Q: What is the target, and where does the binder sit?

A: It is a protein annotated as a DNA methyltransferase from the Terrabacteria group, possibly just one domain. An antibody Fv is modelled against its N-terminal helix and nearby loops. Every structure and binding outcome here is computed, and none is measured.

Q: The target sequence is: MDRALAARMLEVVQDIPPGRVATYGDVAARAGSASPRFAGWVLAHLSDETTPWHRVIRADGRLVAALREEQSRRLRTEGVPVDDGRVDLAHYRLRE

The starting Fv is: VH: QVQLQQSGADLVRPGASVKLSCTASGFPISRYSMHWVKQRPEQGLEWIGRINGQDGSTKYAPKFQDKATLTADTSSNTAYLQLSSLTSEDTAVYYCGRQLLGISWGQGTTLTVSS VL: DIVMTQSQKLMSTSVGDRVSITCKASQIVGLHLAWYQQKPGQSPKPLIYLASVRHTGVPDRFTGSGSGTDFTLTINNVQSDDLADYFCLQYLNGRLTFGAGTKLELK

Computed backbone of the complex, before any changes:
């Protein structure tokens, strides 16, 4: 496991502001990786209490099924609507 | 550029209260958890508590639950540690720290409690 | 509370040696383990996070290893500038606990 890359991915996630989302591909790209799958693994296994993992979603705007209820709750609290397990990326995706 | 600037050394009397400050530059405290720790000479670091800059929630170590109050002011980008009912046991250096993959500490504030 | 134990309070060494400082957690903390260096009158300097990732500017002779509960900081080719206190920190659940520290000194 590339722990240095994992650390960079966690740093990228920490900088996502409340009210915005990023895709797993966005996290990977900003960390210098072509692997959205590794970003998913990092969040699942290396997140701590302060990691805003709920702000990271799939490229199609869907939430991960196993986390959908909790992730929806956290996103809605931050003013990000979730409709049928989906976020409107055009409005809420982190820019740049 | 990330920096935590803590308030200057303070000398206070037993029984008083004090409010120590920790001003961040280079990042908004509203995005991070901010921790406070106490270090006395020849003793290790003790965790006091943390304030989550995102929602204002706090956690305290049991030892400090009735001693410390953590607050944050996002408009001034400053975290605060208030210590009450001071005794000589509160004489220490106090550090604030930002949590991001571990903790990055400020320079510390020396508090001396003496009559 | 997750108790962090550094069983070695003091370690004597010589310049050029290899030293290993241990830290044990009372519960599984996974990779949420950091190492710090502290010299008298200074704030703690971060060395390692995620058990093994060197902080920016930390020389390669500092390596962290372990996962779960048993962790080691290894200093290869010890230099006089490395004489300091070293302590571990777990940061798993937003509650921090620290090892008591290991002082590294010259023989």
């Amino acid at each position: 496991m590339d722990r240095a890359l994992a650390a960079r991915m966690l740093e990228v996630v920490q900088d996502i502001p409340p009210g915005r989302v990023a895709t797993y591909g966005d996290v990977a790209a900003r960390a210098g990786s072509a692997s959205p799958r590794f970003a998913g693994w990092v969040l699942a296994h290396l997140s701590d209490e302060t990691t805003p993992w709920h702000r990271v979603i799939r490229a199609d705007g869907r939430l991960v099924a196993a986390l959908r209820e909790e992730q929806s709750r956290r996103l809605r609290t931050e003013g990000v609507p979730v409709d049928d397990g989906r976020v409107d990326l055009a409005h809420y995706r982190l820019r740049e | 550029q990330v920096q935590l600037q803590q308030s200057g050394a303070d000398l206070v009397r037993p029984g008083a209260s004090v409010k120590l400050s920790c001003t961040a530059s280079g990042f908004p405290i509203s995005r991070y958890s901010m921790h406070w720790v106490k270090q006395r000479p020849e003793q290790g670091l003790e965790w006091i508590g943390r304030i989550n800059g995102q929602d204002g929630s706090t956690k305290y170590a049991p030892k400090f639950q009735d001693k410390a109050t953590l607050t944050a002011d996002t408009s001034s980008n400053t975290a605060y540690l208030q210590l009450s009912s001071l005794t000589s046991e509160d004489t220490a250096v106090y550090y604030c720290g930002r949590q991001l993959l571990g903790i990055s500490w400020g320079q510390g504030t020396t508090l001396t409690v003496s009559s | 509370d997750i108790v962090m134990t550094q069983s070695q309070k003091l370690m004597s060494t010589s310049v050029g040696d290899r030293v290993s400082i241990t830290c044990k957690a009372s519960q599984i903390v996974g990779l949420h383990l950091a190492w710090y260096q502290q010299k008298p009158g200074q704030s703690p300097k971060p060395l390692i996070y995620l058990a093994s990732v060197r902080h920016t500017g930390v020389p390669d002779r500092f390596t962290g290893s372990g996962s779960g509960t048993d962790f080691t900081l290894t200093i290869n080719n010890v230099q006089s500038d490395d004489l300091a206190d070293y302590f571990c920190l777990q940061y798993l659940n937003g509650r921090l606990t620290f090892g008591a520290g290991t002082k590294l000194e010259l023989k």

How are residues named?

A: Numbering runs sequentially along each chain, without an antibody numbering scheme. Binder residues carry HC or LC, for heavy or light chain, and unprefixed residues are the target's. Each step alters the current lead, initially the starting Fv.

Q: HC Leu101, in CDR-H3, rests against Ala7, Leu10 and Glu11 on the helix. What is the expected outcome of HC p.Leu101Val?

A: Binding is likely comparable, so the lead stays. Valine loses Glu11 but keeps Ala7 and Leu10, which may be enough.

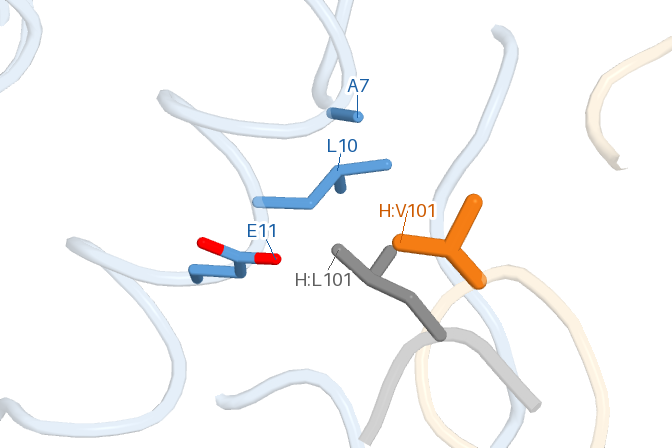
HC p.Leu101Val beside Ala7, Leu10 and Glu11, with the old side chain gray, the new one orange and target residues blue. Throughout, dashed lines are the polar contacts of just the one model drawn; the description keeps to bonds found in a majority of the models.

Q: HC Leu100 lies against Glu11 and Gln14, while LC Arg95 has no lasting contact. True or false: HC p.Leu100Tyr with LC p.Arg95Pro strengthens binding.

A: False; predicted binding is essentially unchanged. Tyrosine touches Gln14 and hydrogen-bonds to Asp15 but leaves Glu11, perhaps an even trade. The proline makes no lasting contact either.

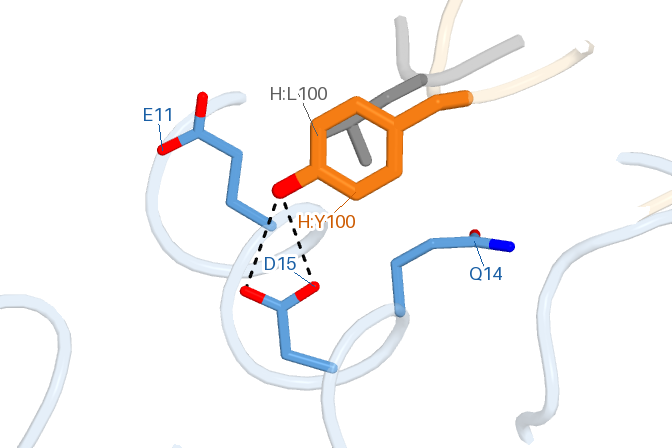
HC p.Leu100Tyr beside Glu11, Gln14 and Asp15.

Q: LC Leu50, in CDR-L2, covers Ala7. How does LC p.Leu50Gly alter the interaction?

A: The predicted interaction is diminished. Glycine has no side chain and loses the contact, probably leaving a small hydrophobic patch uncovered.

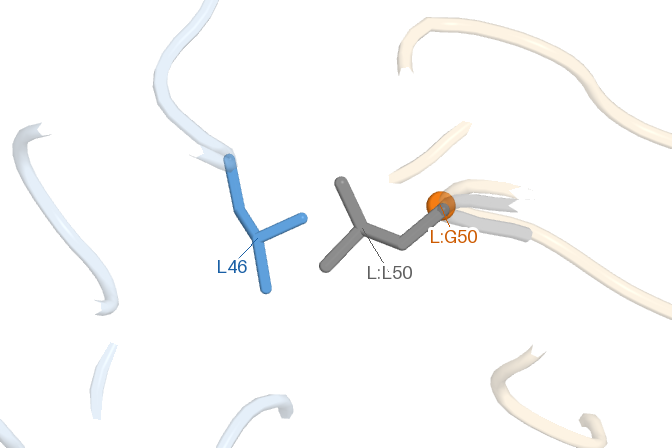
LC p.Leu50Gly near Leu46, with the old binder overlaid on the new pose.

Q: HC Asp55, in CDR-H2, has no persistent target contact. What would you expect from HC p.Asp55Glu?

A: Expect roughly unchanged binding. Glutamate keeps the charge and, though longer, finds no partner.

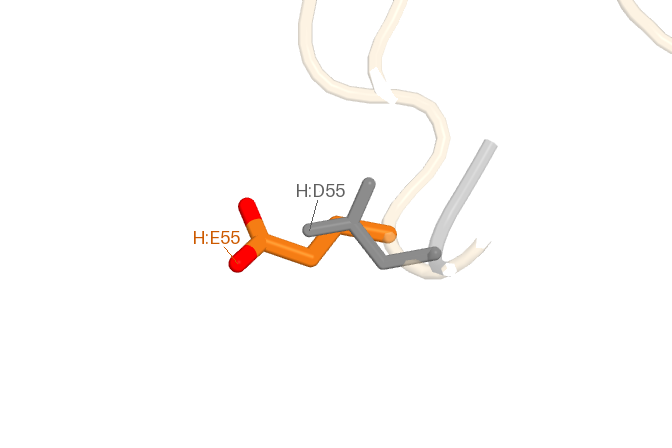
HC p.Asp55Glu, with no target residue near enough to draw.

Q: HC Leu101 still meets Ala7, Leu10 and Glu11. After HC p.Leu101Gln, does binding go down?

A: No, it is predicted to stay level. Glutamine retains Leu10 and hydrogen-bonds to the Ala7 backbone, which may offset its greater polarity.

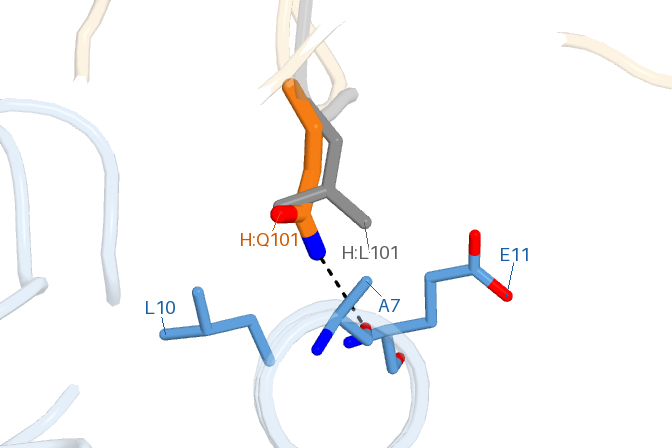
HC p.Leu101Gln beside Ala7, Leu10 and Glu11.

Q: HC Gln54, in CDR-H2, grazes Gln14 and Thr50, and HC Leu100 touches Glu11 and Gln14. Report the expected outcome of HC p.Gln54Leu with HC p.Leu100Lys.

A: Binding is likely improved, and this becomes the current lead. Leucine settles against Pro18 and Glu78, while lysine keeps Gln14 and forms a salt bridge with Asp15. Nonpolar packing and charge pairing could both help, but this step cannot separate them.

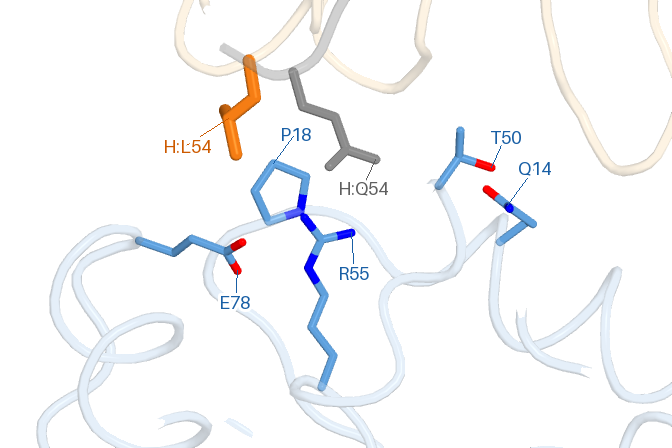
HC p.Gln54Leu among Gln14, Pro18, Thr50, Arg55 and Glu78.

Q: HC Lys100 engages Gln14 and Asp15, and HC Leu101 now touches Leu10 and Glu11. True or false: HC p.Lys100Phe with HC p.Leu101Ser strengthens binding.

A: False; modelled binding gets weaker. Phenylalanine spans Leu10, Glu11 and Gln14 but cannot form the salt bridge, and serine only brushes Leu10 and Asp48. HC Leu54 also loses its contacts. Either substitution could be responsible.

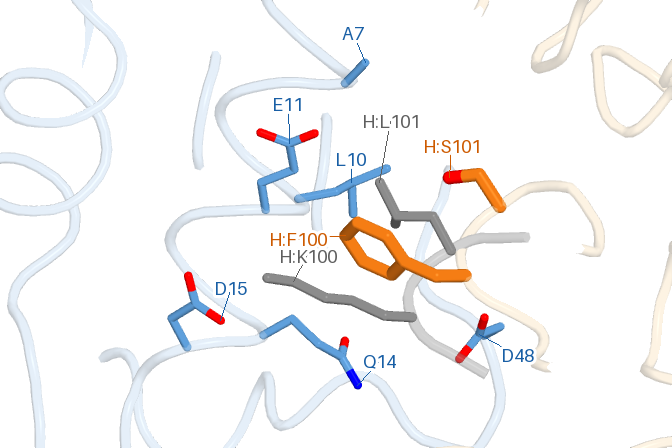
HC p.Lys100Phe and HC p.Leu101Ser near Leu10, Glu11, Gln14, Asp15 and Asp48.

Q: HC Ser33, in CDR-H1, lightly touches Glu49 and Thr50. What does HC p.Ser33Gly do to the interaction?

A: It diminishes it in the prediction. Glycine still skims Thr50, but HC Leu54 leaves Pro18 and Glu78, and HC Gln99 stops packing against Thr50. A side chain here may help position its neighbours.

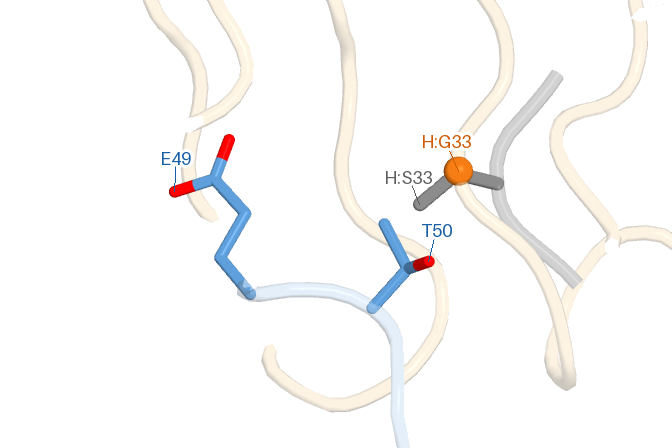
HC p.Ser33Gly beside Glu49 and Thr50.

Q: HC Lys100 touches Gln14 and pairs with Asp15. What would you expect from HC p.Lys100Tyr?

A: Expect about the same binding, so lysine stays. Tyrosine lies against both residues and hydrogen-bonds to Asp15, suggesting that a positive charge is not essential.

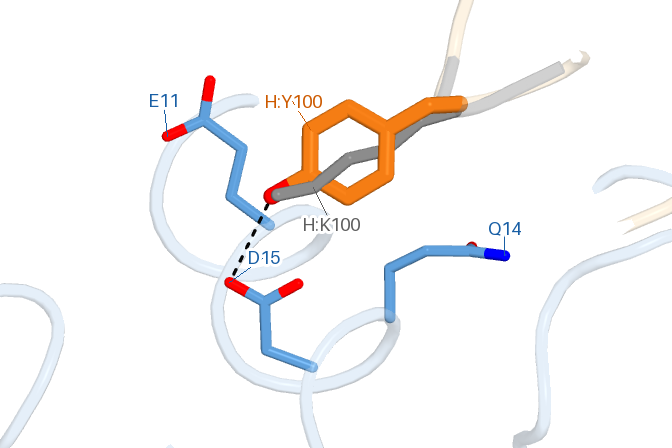
HC p.Lys100Tyr beside Glu11, Gln14 and Asp15.

Q: HC Tyr32, in CDR-H1, only grazes Gln14 and Asp15 in this lead. Does binding drop after HC p.Tyr32Phe?

A: No, computed binding holds level. Phenylalanine still brushes Gln14, and the hydroxyl seems to add little in this setting.

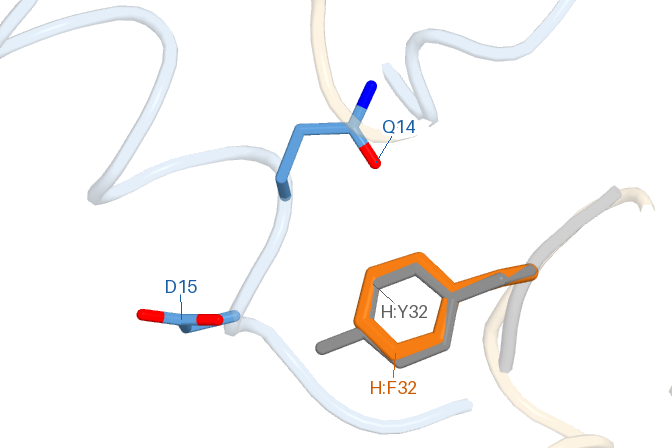
HC p.Tyr32Phe beside Gln14 and Asp15.

Q: HC Leu101 rests on Leu10 and Glu11. Report the expected outcome of HC p.Leu101Val in the current lead.

A: Binding is likely improved, and valine is carried forward. It keeps both contacts, while HC Tyr32 gains a hydrogen bond to Asp15. The shorter side chain may let nearby residues settle differently. This substitution was neutral in the starting Fv, so context appears to matter.

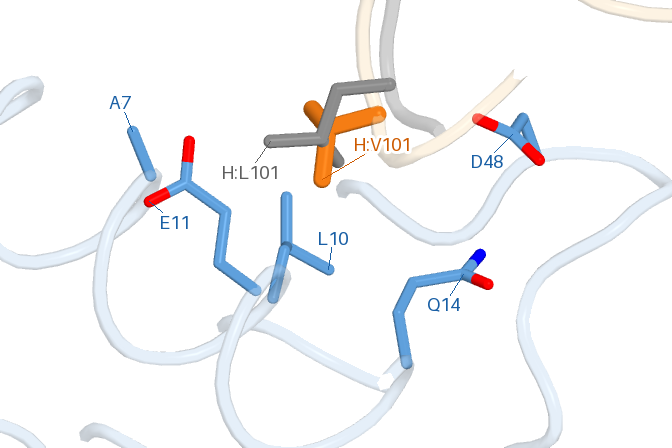
HC p.Leu101Val near Ala7, Leu10, Glu11, Gln14 and Asp48.

Q: HC Tyr32 hydrogen-bonds to Asp15. LC His32, in CDR-L1, bonds to the backbone of Leu46 and Ser47 and touches Leu46 and Asp48. True or false: HC p.Tyr32Trp with LC p.His32Phe strengthens binding.

A: False; predicted binding gets much weaker. Tryptophan lies against Gln14 and phenylalanine against Leu46, Ser47 and Asp48, but those hydrogen bonds vanish, as does one from LC Tyr49 to Glu11. Lost polar contacts or added bulk may explain it, though neither substitution is isolated.

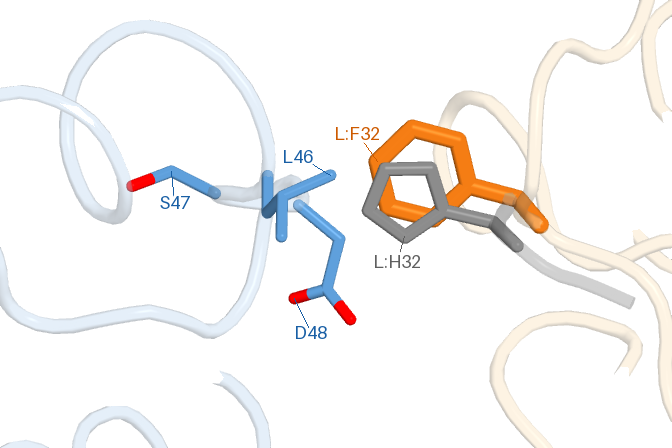
LC p.His32Phe beside Leu46, Ser47 and Asp48.

Q: HC Lys59, in CDR-H2, forms a salt bridge with Glu49. State how HC p.Lys59Arg alters the interaction.

A: It leaves the modelled interaction much as it was. Arginine makes the same bridge, so either cation seems to serve.

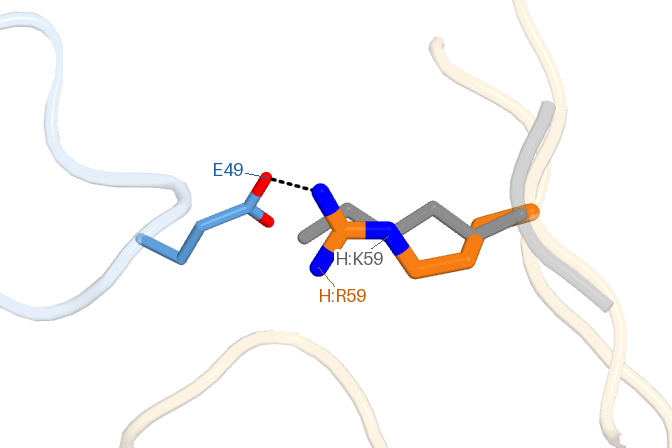
HC p.Lys59Arg beside Glu49.

Q: HC Val101 sits against Leu10 and Glu11, and LC Tyr91, in CDR-L3, brushes Asp48. What would you expect from HC p.Val101Gly with LC p.Tyr91Phe?

A: Expect weaker binding. Glycine gives up that packing and merely skims Gln14 and Asp48, while phenylalanine brushes Asp48 as before. Glycine is the likelier cause, although the two change together.

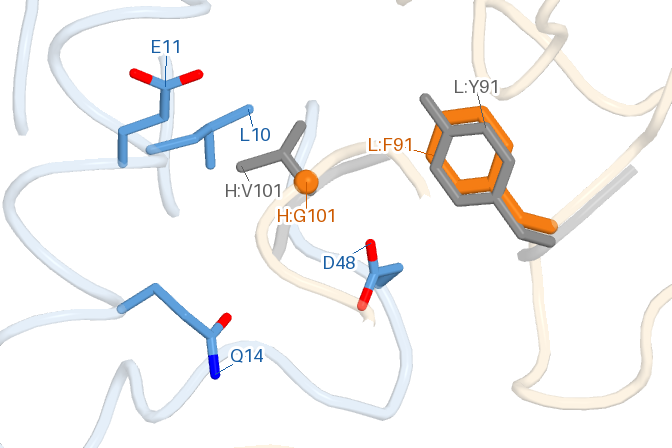
HC p.Val101Gly and LC p.Tyr91Phe near Leu10, Glu11, Gln14 and Asp48.

Q: HC Arg31, in CDR-H1, touches Pro17 and hydrogen-bonds to the Asp15 backbone. After HC p.Arg31Tyr, does binding go down?

A: No, it is predicted to rise, making this the current lead. Tyrosine lies across Asp15, Pro17 and Pro18, and its backbone hydrogen-bonds to Gln14. HC Gln99 also gains a bond to Thr50. Aromatic rings stack well against prolines, which plausibly explains the gain.

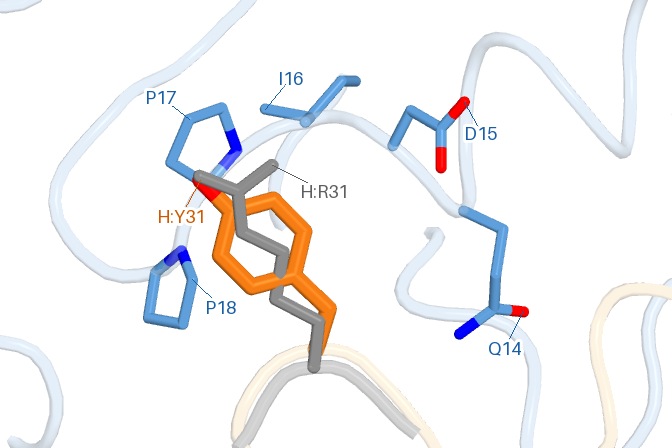
HC p.Arg31Tyr beside Gln14, Asp15, Ile16, Pro17 and Pro18.

Q: HC Ser33 now rests against Thr50. What is the expected outcome of HC p.Ser33Asn?

A: Binding is likely comparable, and serine stays. Asparagine only grazes Thr50 and HC Gln99 loses its bond there, but new light-chain contacts with Asp48 and Leu10 may compensate.

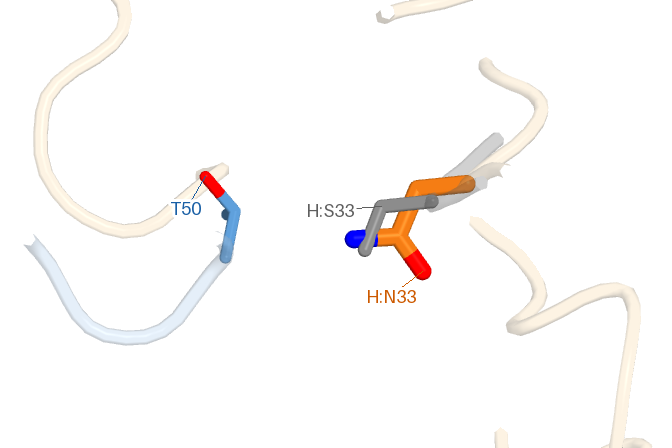
HC p.Ser33Asn beside Thr50.

Q: LC His32 bonds to the Leu46 backbone, and LC Leu50 covers Ala7. True or false: LC p.His32Phe with LC p.Leu50Ile strengthens binding.

A: False; computed binding hardly changes. Isoleucine still covers Ala7, and phenylalanine trades the hydrogen bond for packing against Leu46 and Asp48. This hints that the earlier large loss owed more to HC Trp32, though the backgrounds differ.

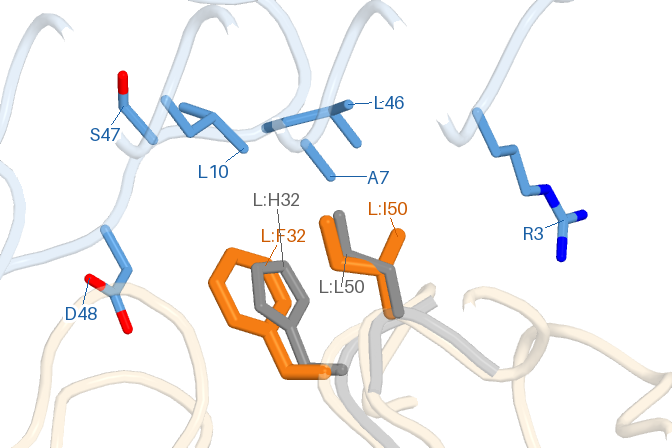
LC p.His32Phe and LC p.Leu50Ile near Ala7, Leu46, Ser47 and Asp48.

Q: HC Tyr31 engages Gln14, Asp15, Pro17 and Pro18, and HC Leu54 meets Pro18 and Glu78. How does HC p.Tyr31Arg with HC p.Leu54Asn alter the interaction?

A: The predicted interaction is diminished. Arginine returns to Pro17 and the Asp15 backbone, while asparagine scarcely reaches Pro18, Arg55 and Glu78. Both withdraw packing from Pro18. Arginine already fared worse than tyrosine on its own, so asparagine's share is uncertain.

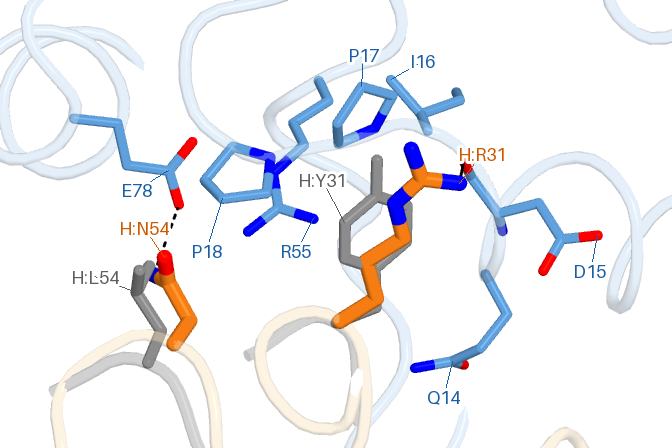
HC p.Tyr31Arg and HC p.Leu54Asn near Asp15, Pro17, Pro18, Arg55 and Glu78.

Q: Which design is best overall?

A: The one carrying HC p.Arg31Tyr, p.Gln54Leu, p.Leu100Lys and p.Leu101Val, with the light chain unchanged. It is predicted to bind far better than the start, and its interface is modelled with confidence.

Its sequence is: VH: QVQLQQSGADLVRPGASVKLSCTASGFPISYYSMHWVKQRPEQGLEWIGRINGLDGSTKYAPKFQDKATLTADTSSNTAYLQLSSLTSEDTAVYYCGRQKVGISWGQGTTLTVSS VL: DIVMTQSQKLMSTSVGDRVSITCKASQIVGLHLAWYQQKPGQSPKPLIYLASVRHTGVPDRFTGSGSGTDFTLTINNVQSDDLADYFCLQYLNGRLTFGAGTKLELK

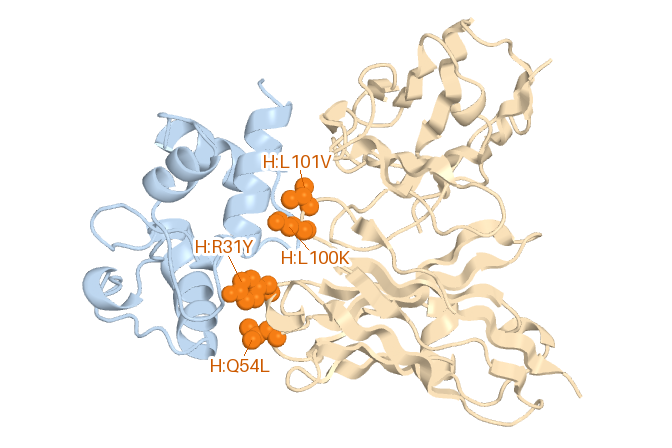
The whole final complex, with the target pale blue, the binder pale orange and side chains that differ from the start as orange spheres.

Q: What does this target want from a binder?

A: The predictions favor covering its nonpolar patches: an aromatic ring at HC 31 over Pro17 and Pro18, leucine at HC 54 beside Pro18, valine at HC 101 against Leu10, and leucine or isoleucine at LC 50 over Ala7.

Around these, the favored design supplies polar partners. Lysine or tyrosine at HC 100 meets Asp15, as does HC Tyr32. HC Arg50 and a cation at HC 59 pair with Glu49, while HC Ser33 and HC Gln99 meet Thr50. LC Leu31, LC Tyr49, LC Ser52 and LC Val53 line the helix, though none of these is varied.

The predictions disfavor glycine at HC 33 and LC 50. With less certainty, because they come in paired substitutions, they also argue against glycine or serine at HC 101, phenylalanine at HC 100, asparagine at HC 54 and tryptophan at HC 32.